# Side-chain changes in a minibinder for a LuxR family regulator

The target is a LuxR family transcriptional regulator from Bradyrhizobium, possibly just one domain of it.

Target sequence: MADVQEVVLSERERLCLRWAEEGKSSCVIGVILKVSENTVNFHVKNAMRKLETTSRTQCVVKARRLI

Starting minibinder: PSLSAEEVARLAETGDDDDVDEVFNALNRRGISNRTIDSLLRFALSDDDDGVERAARRMSPEDAALARSVVEFLRRLAA

The predicted pose of the binder on its target:
């Protein structure tokens, strides 16, 4: 079974995705986590690559069991 | 205080997710906009070397070298 359970998300990636699931923008997530918006964007996009998704929305859905 | 390209390269050698924000802040302290940083991030993750070079041409030689080092750093973290 090749599935999402074998994907390892970093702590930063999980934190960013939890807030994205709540509908927060990368700008707002950056304020919450005290990092730049660009830093949030990097972690989200890297999570998207790991989960083989093309959108933030799909990424959050696929990541739900990991965050 | 501004960070040199050598200091960014040192951070790139550590390869830590926690270093990403410090690297981006270093670019901001040199006057590189968040819009430019976002472009570099997109180019790094999409392997768009032409995009990186277009951005670098609009920079001083020192800032261009820094931007290229940052792109390589991000690619190594994403690999």
């Amino acid at each position: 079974m090749a599935d999402v359970q074998e994907v390892v998300l970093s702590e930063r990636e999980r934190l960013c995705l939890r807030w994205a699931e709540e509908g927060k923008s990368s700008c707002v997530i950056g304020v919450i986590l005290k990092v730049s918006e660009n830093t949030v964007n990097f972690h989200v996009k890297n999570a998207m690559r790991k989960l083989e998704t093309t959108s933030r929305t799909q990424c959050v859905v696929k990541a739900r069991r990991l965050i | 205080p501004s960070l040199s390209a050598e200091e960014v390269a040192r951070l790139a050698e550590t390869g830590d997710d926690d270093d990403v924000d410090e690297v981006f802040n270093a670019l901001n302290r040199r006057g590189i906009s968040n819009r430019t940083i976002d472009s570099l991030l997109r180019f790094a993750l999409s392997d768009d070397d032409d995009g990186v070079e277009r951005a670098a041409r609009r920079m001083s030689p020192e800032d261009a070298a820094l931007a290229r080092s940052v792109v390589e750093f991000l690619r190594r973290l994403a690999a």

All structures and binding outcomes here are computed predictions, and none has been measured.

## Helix 3 and target Lys45

Round 1 changes binder Arg42, which only grazes target Lys45 from helix 3, to Asp. The variant's affinity is estimated to be higher than that of the start, and it becomes the working design. Asp42 forms a salt bridge with Lys45, as does binder Asp38 one turn away, although hydrogen bonds to target Ser10 and Asn38 are lost. Replacing a positive charge with a negative one beside a lysine probably accounts for the gain.

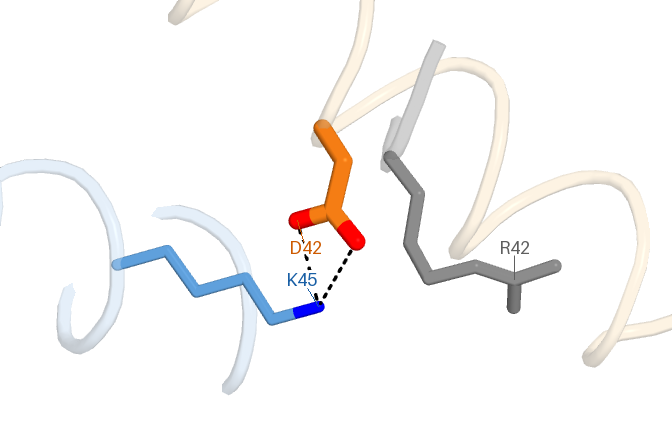
Binder Arg42 to Asp beside target Lys45, with the old side chain gray, the new one orange and the target blue. Dashes in these pictures mark polar contacts in a single prediction; the text follows the consensus of the predictions, so the two can differ.

## Helix 5 against target Arg49 and Phe42

Round 2 changes binder Ala78, whose backbone hydrogen-bonds to target Arg49, to Gly. The variant likely ranks alongside the working design, so Ala stays. The bond persists, as it needs no side chain, and the methyl group seems to add little.

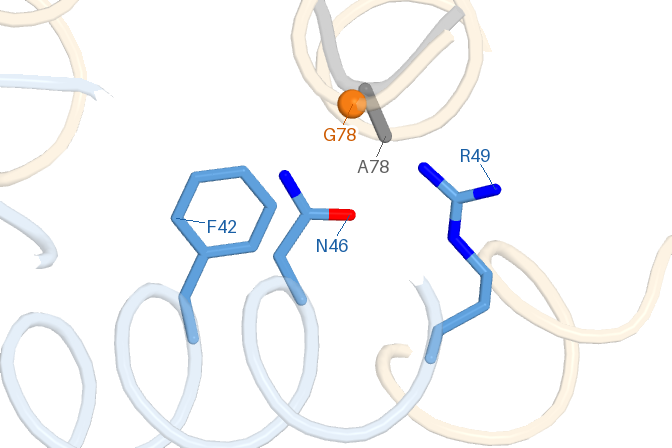
Binder Ala78 to Gly, with target Phe42, Asn46 and Arg49.

Round 3 takes the same Ala78, with its backbone bond, to Gln. Interaction with the target is predicted to be disfavored, and the change is dropped. Gln adds packing and a side-chain hydrogen bond to target Arg49, but binder Leu45 loses touch with target Asn46 and Arg49. The new polar contact may not repay that lost packing.

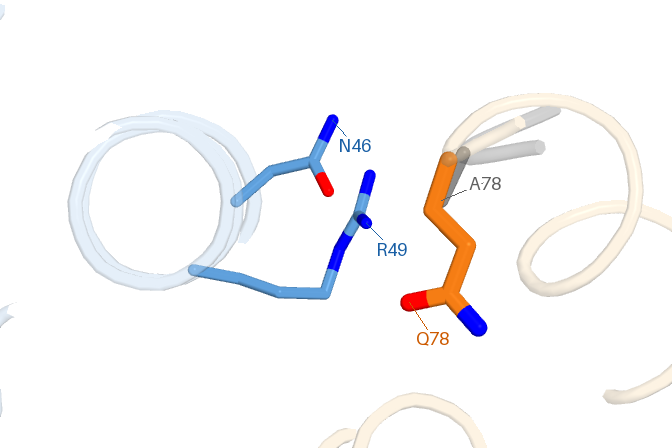
Binder Ala78 to Gln, with target Asn46 and Arg49.

In round 4, binder Leu74, which rests against target Phe42, goes to Phe. Predicted affinity is far lower. The ring still meets Phe42, but binder Ile37 and Leu41 lose their respective contacts with target Asn38 and Asn41, suggesting that the extra bulk disturbs the seating of helix 3.

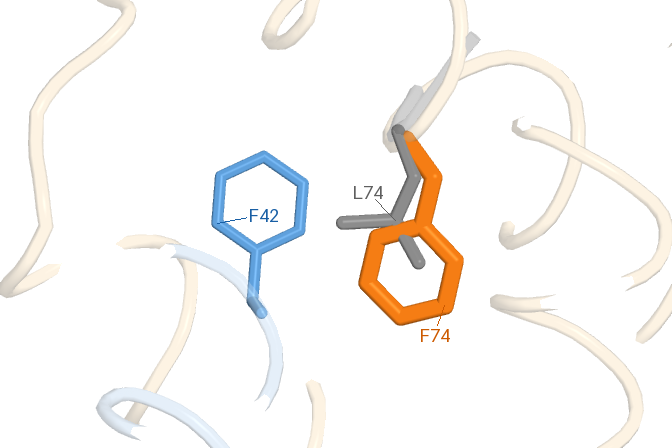
Binder Leu74 to Phe, with target Phe42.

Round 5 changes Leu74 to Ala at that same contact with target Phe42. What follows is an impairment of modelled binding, so Leu stays. Ala still reaches the ring, while binder Leu41 comes away from target Asn41 and Lys45. With both larger and smaller residues faring worse, leucine appears to fit this space well.

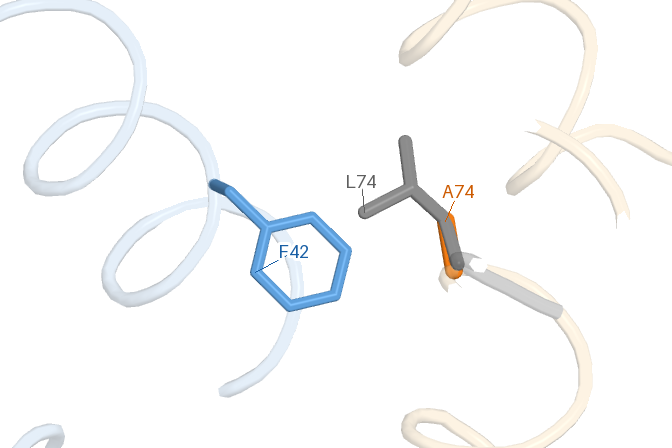
Binder Leu74 to Ala, with target Phe42.

## Around target Asn38 and Phe42

Round 6 changes binder Phe24, lying across target Asn38, Thr39 and Phe42 from helix 2, to Leu. Affinity is estimated to exceed that of the working design, and Leu24 is carried forward. It touches only Asn38, but binder Asp17 regains its hydrogen bond to target Ser10, binder Val20 reaches target His43, and binder Leu45 meets target Phe42. The smaller side chain may let its neighbors settle closer.

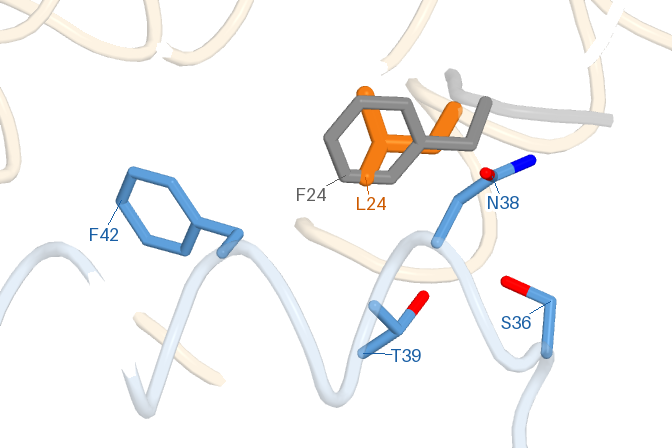
Binder Phe24 to Leu, with target Asn38, Thr39 and Phe42.

Round 7 changes binder Leu41, on helix 3 against target Asn41, Phe42 and Lys45, to Ile. The variant is expected to rank level with the working design, which keeps Leu. Ile contacts target Asn38 and Phe42, and binder Asp38 loses its salt bridge. Contacts gained elsewhere may offset the losses.

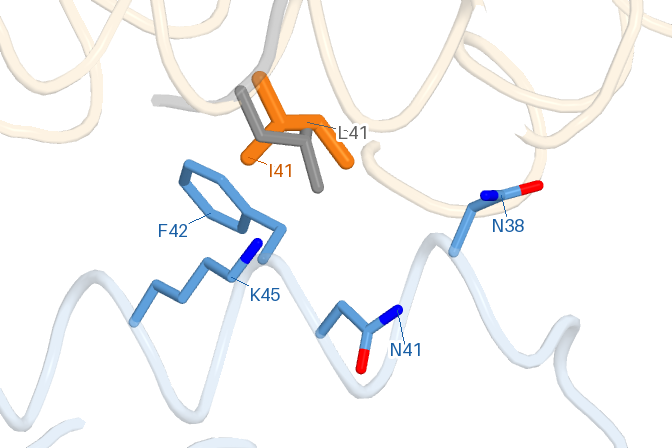
Binder Leu41 to Ile, with target Asn38, Asn41, Phe42 and Lys45.

Round 8 takes binder Leu77, another helix 5 contact with target Phe42, to Trp. The interaction is predicted to be essentially unaffected, and Trp is not kept. The indole reaches both Phe42 and target His43, while binder Asp17 loses its hold on His43 and target Ser10. This looks like a trade of one contact for another.

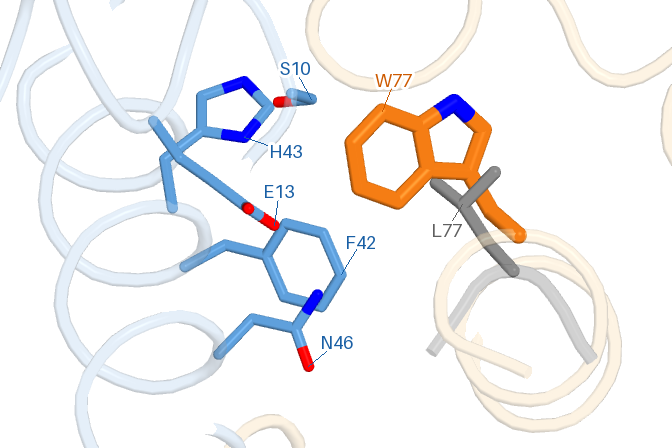
Binder Leu77 to Trp, with target Ser10, Phe42 and His43.

In round 9, binder Leu24, which touches target Asn38, goes to Tyr. Computed affinity falls steeply, and Leu remains. Tyr lies against target Asn38 and Thr39, but binder Asn28 loses a hydrogen bond to Asn38, and binder Leu45 parts from target Phe42 and Asn46. As with Phe, an aromatic ring here may prop the surfaces apart, and the hydroxyl could be costly to bury.

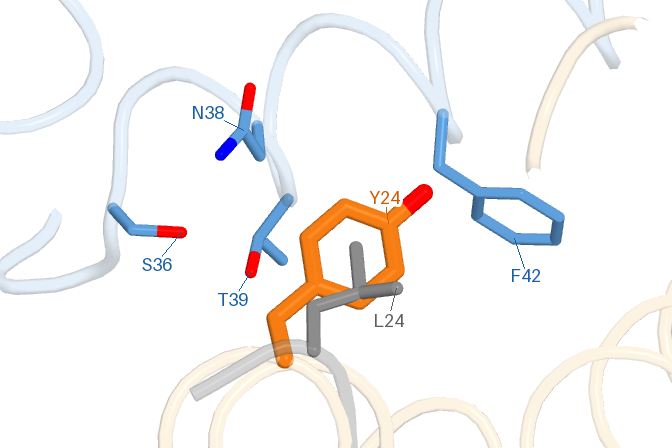
Binder Leu24 to Tyr, with target Asn38, Thr39 and Phe42.

## Target Arg12, Phe42 and His43

Round 10 changes binder Asp18, salt-bridged to target Arg12 from helix 2, to Glu. No net effect on binding is predicted, so Asp stays. Glu only brushes Arg12, while binder Asp17 now leans on it. Nearby negative charge may matter more than the exact bridge.

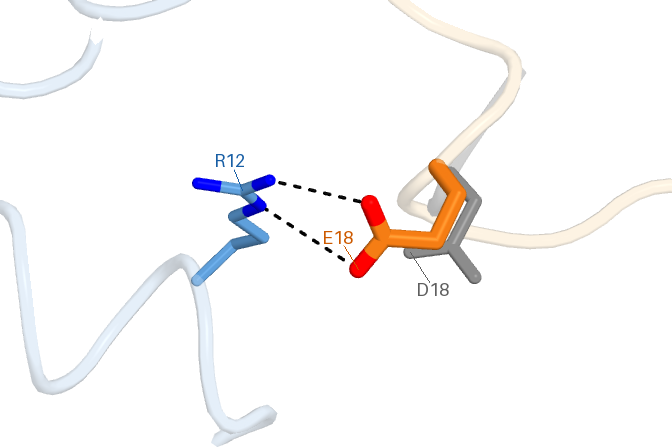
Binder Asp18 to Glu, with target Arg12.

Round 11 changes binder Leu77, still against target Phe42, to Val. Estimated affinity is higher than that of the working design, which now takes on Val77. Val keeps the Phe42 contact and no others change, so the contacts do not explain the gain.

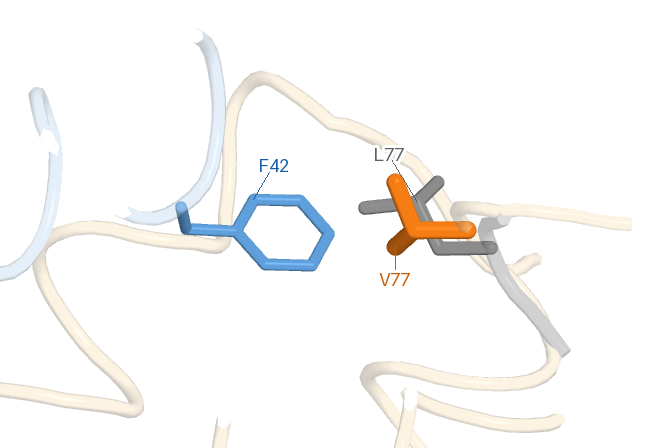
Binder Leu77 to Val, with target Phe42.

In round 12, binder Val20, which sits against target Phe42 and His43, goes to Ile. This binder likely ranks alongside the working design, and Val is retained. Ile keeps Phe42 but loses His43, while binder Leu24 picks up target Thr39. The site seems to tolerate an extra carbon without profiting from it.

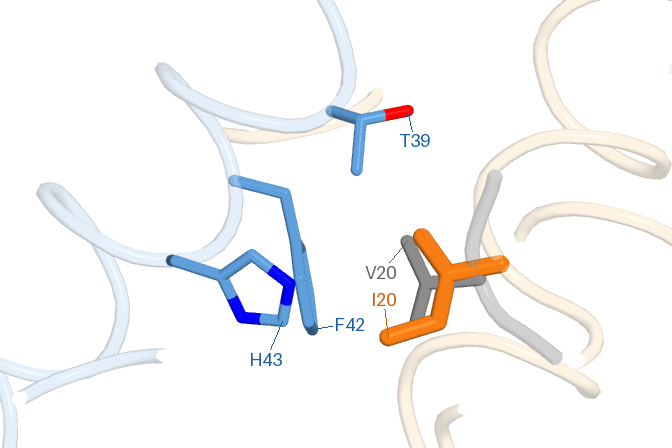
Binder Val20 to Ile, with target Thr39, Phe42 and His43.

Round 13 changes binder Val77, in contact with target Phe42, to Phe. Binding is predicted to be disfavored, and Val stays. Like Trp, Phe extends to target His43 while the binder loses hydrogen bonds from its Asp17 and Asn28. Large rings here apparently disturb polar contacts, an exchange that matches Leu in the case of Trp but falls short of Val in the case of Phe.

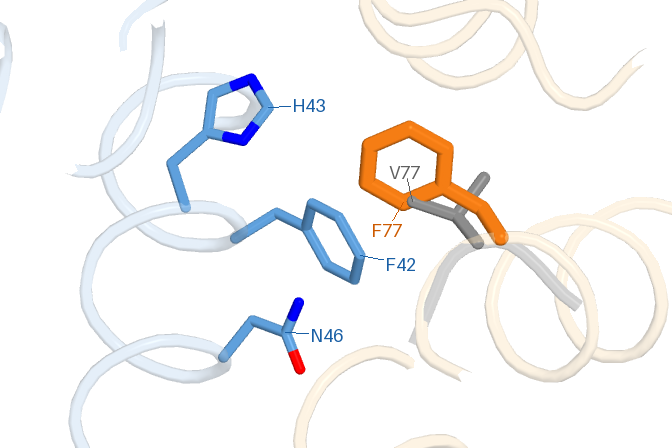
Binder Val77 to Phe, with target Phe42, His43 and Asn46.

Round 14 repeats Asp18 to Glu at the salt bridge to target Arg12, now with Val77 in the binder. Modelled affinity is about the same, and Asp again stays. This time Glu keeps the bridge, which supports the idea that either acid serves.

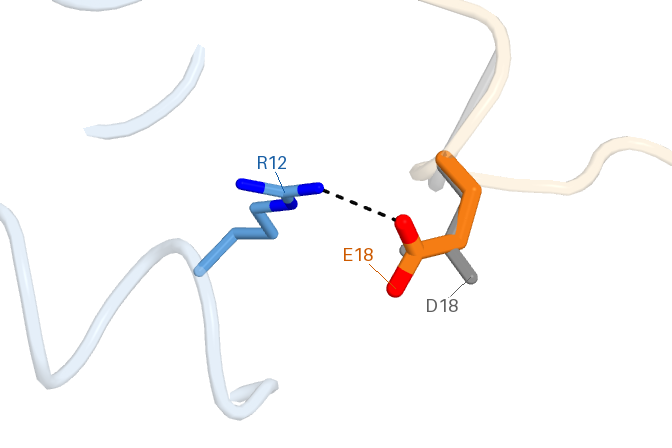
Binder Asp18 to Glu, beside target Arg12.

## Helix 3 along target Asn41 and Lys45

Round 15 changes binder Asp38, one of the acids paired with target Lys45, to Asn. The predicted result is no net change in binding, and Asp is kept. The amide gives up the bridge and hydrogen-bonds to target Asn41, perhaps affordably because binder Asp42 still pairs with the lysine.

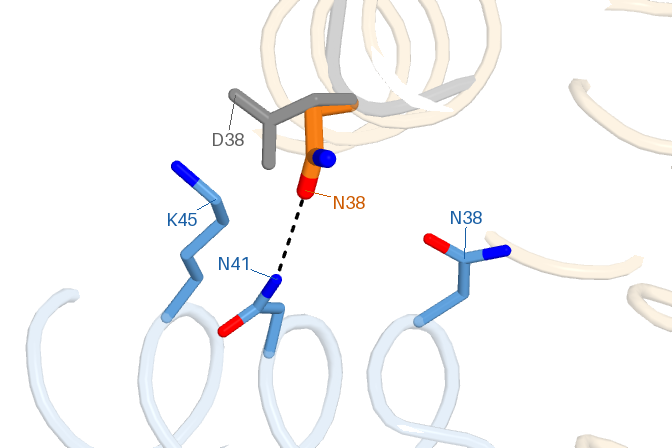
Binder Asp38 to Asn, with target Asn38, Asn41 and Lys45.

Round 16 takes binder Asp42, the other acid bridging to target Lys45, to Gln. Affinity is estimated to be below that of the working design, so Asp remains. The salt bridge becomes a hydrogen bond, with other contacts unchanged. Since Asp outranks both Arg and Gln here, its negative charge is probably what counts.

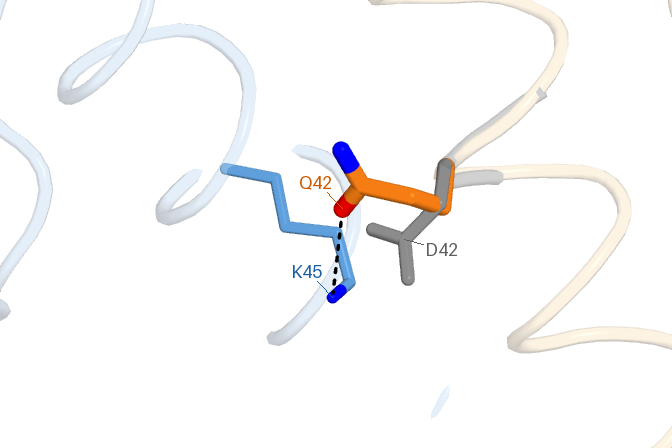
Binder Asp42 to Gln, with target Lys45.

Round 17 changes binder Leu41, nestled among target Asn41, Phe42 and Lys45, to Phe. The variant likely ranks below the working design and is set aside. Phe keeps those contacts and adds target Asn38, but helix 2 loses its Asp17 bond to target Ser10 and its Val20 contact with target His43. The ring may be wedging that helix away.

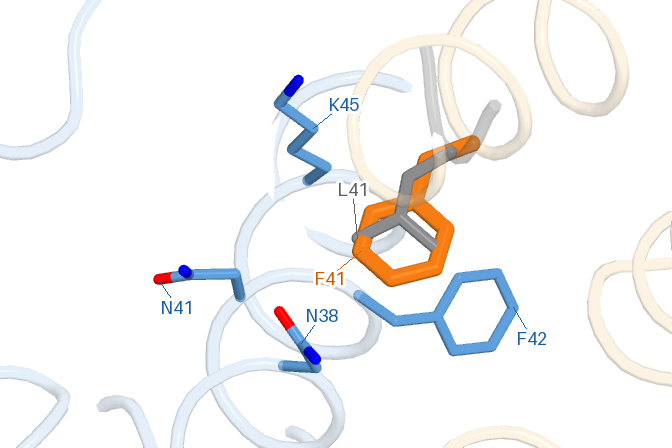
Binder Leu41 to Phe, with target Asn38, Asn41, Phe42 and Lys45.

## The whole interface

The best design of the series combines Arg42 to Asp, Phe24 to Leu and Leu77 to Val. It is predicted to bind far better than the start, and its interface is modelled with confidence.

Final minibinder: PSLSAEEVARLAETGDDDDVDEVLNALNRRGISNRTIDSLLDFALSDDDDGVERAARRMSPEDAALARSVVEFLRRVAA

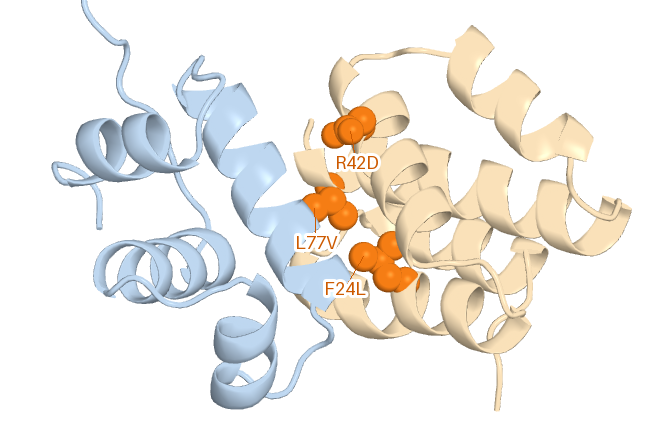
The final complex, with the target pale blue, the binder pale orange and side chains that differ from the start as orange spheres.

The predictions favor aliphatic side chains around target Phe42, supplied by binder Val20, Leu41, Leu45, Leu74 and Val77. Of the residues tried, Leu does best at 74 and Val at 77, while Ile is tolerated at 20 and 41. Beside target Asn38 they favor binder Leu24, with binder Asn28, Asn34 and Ile37 completing that patch.

Around this core they favor acids facing the target's basic residues, most clearly binder Asp42 opposite target Lys45. Binder position 38 also accepts Asn, and position 18 takes either acid opposite target Arg12. Binder Asp17 and Asp21, neither of which is varied, hydrogen-bond to target Ser10 and to target Ser36 and Thr39, respectively. Binder position 78 holds target Arg49 through its backbone, and Ala or Gly suffices.

On the binder, the predictions argue against Arg or Gln at 42, Gln at 78, Ala at 74, and aromatic rings at 24, 41 and 74, while rings at 77 offer no gain. A bigger side chain often touches more of this target, but tends to cost contacts elsewhere.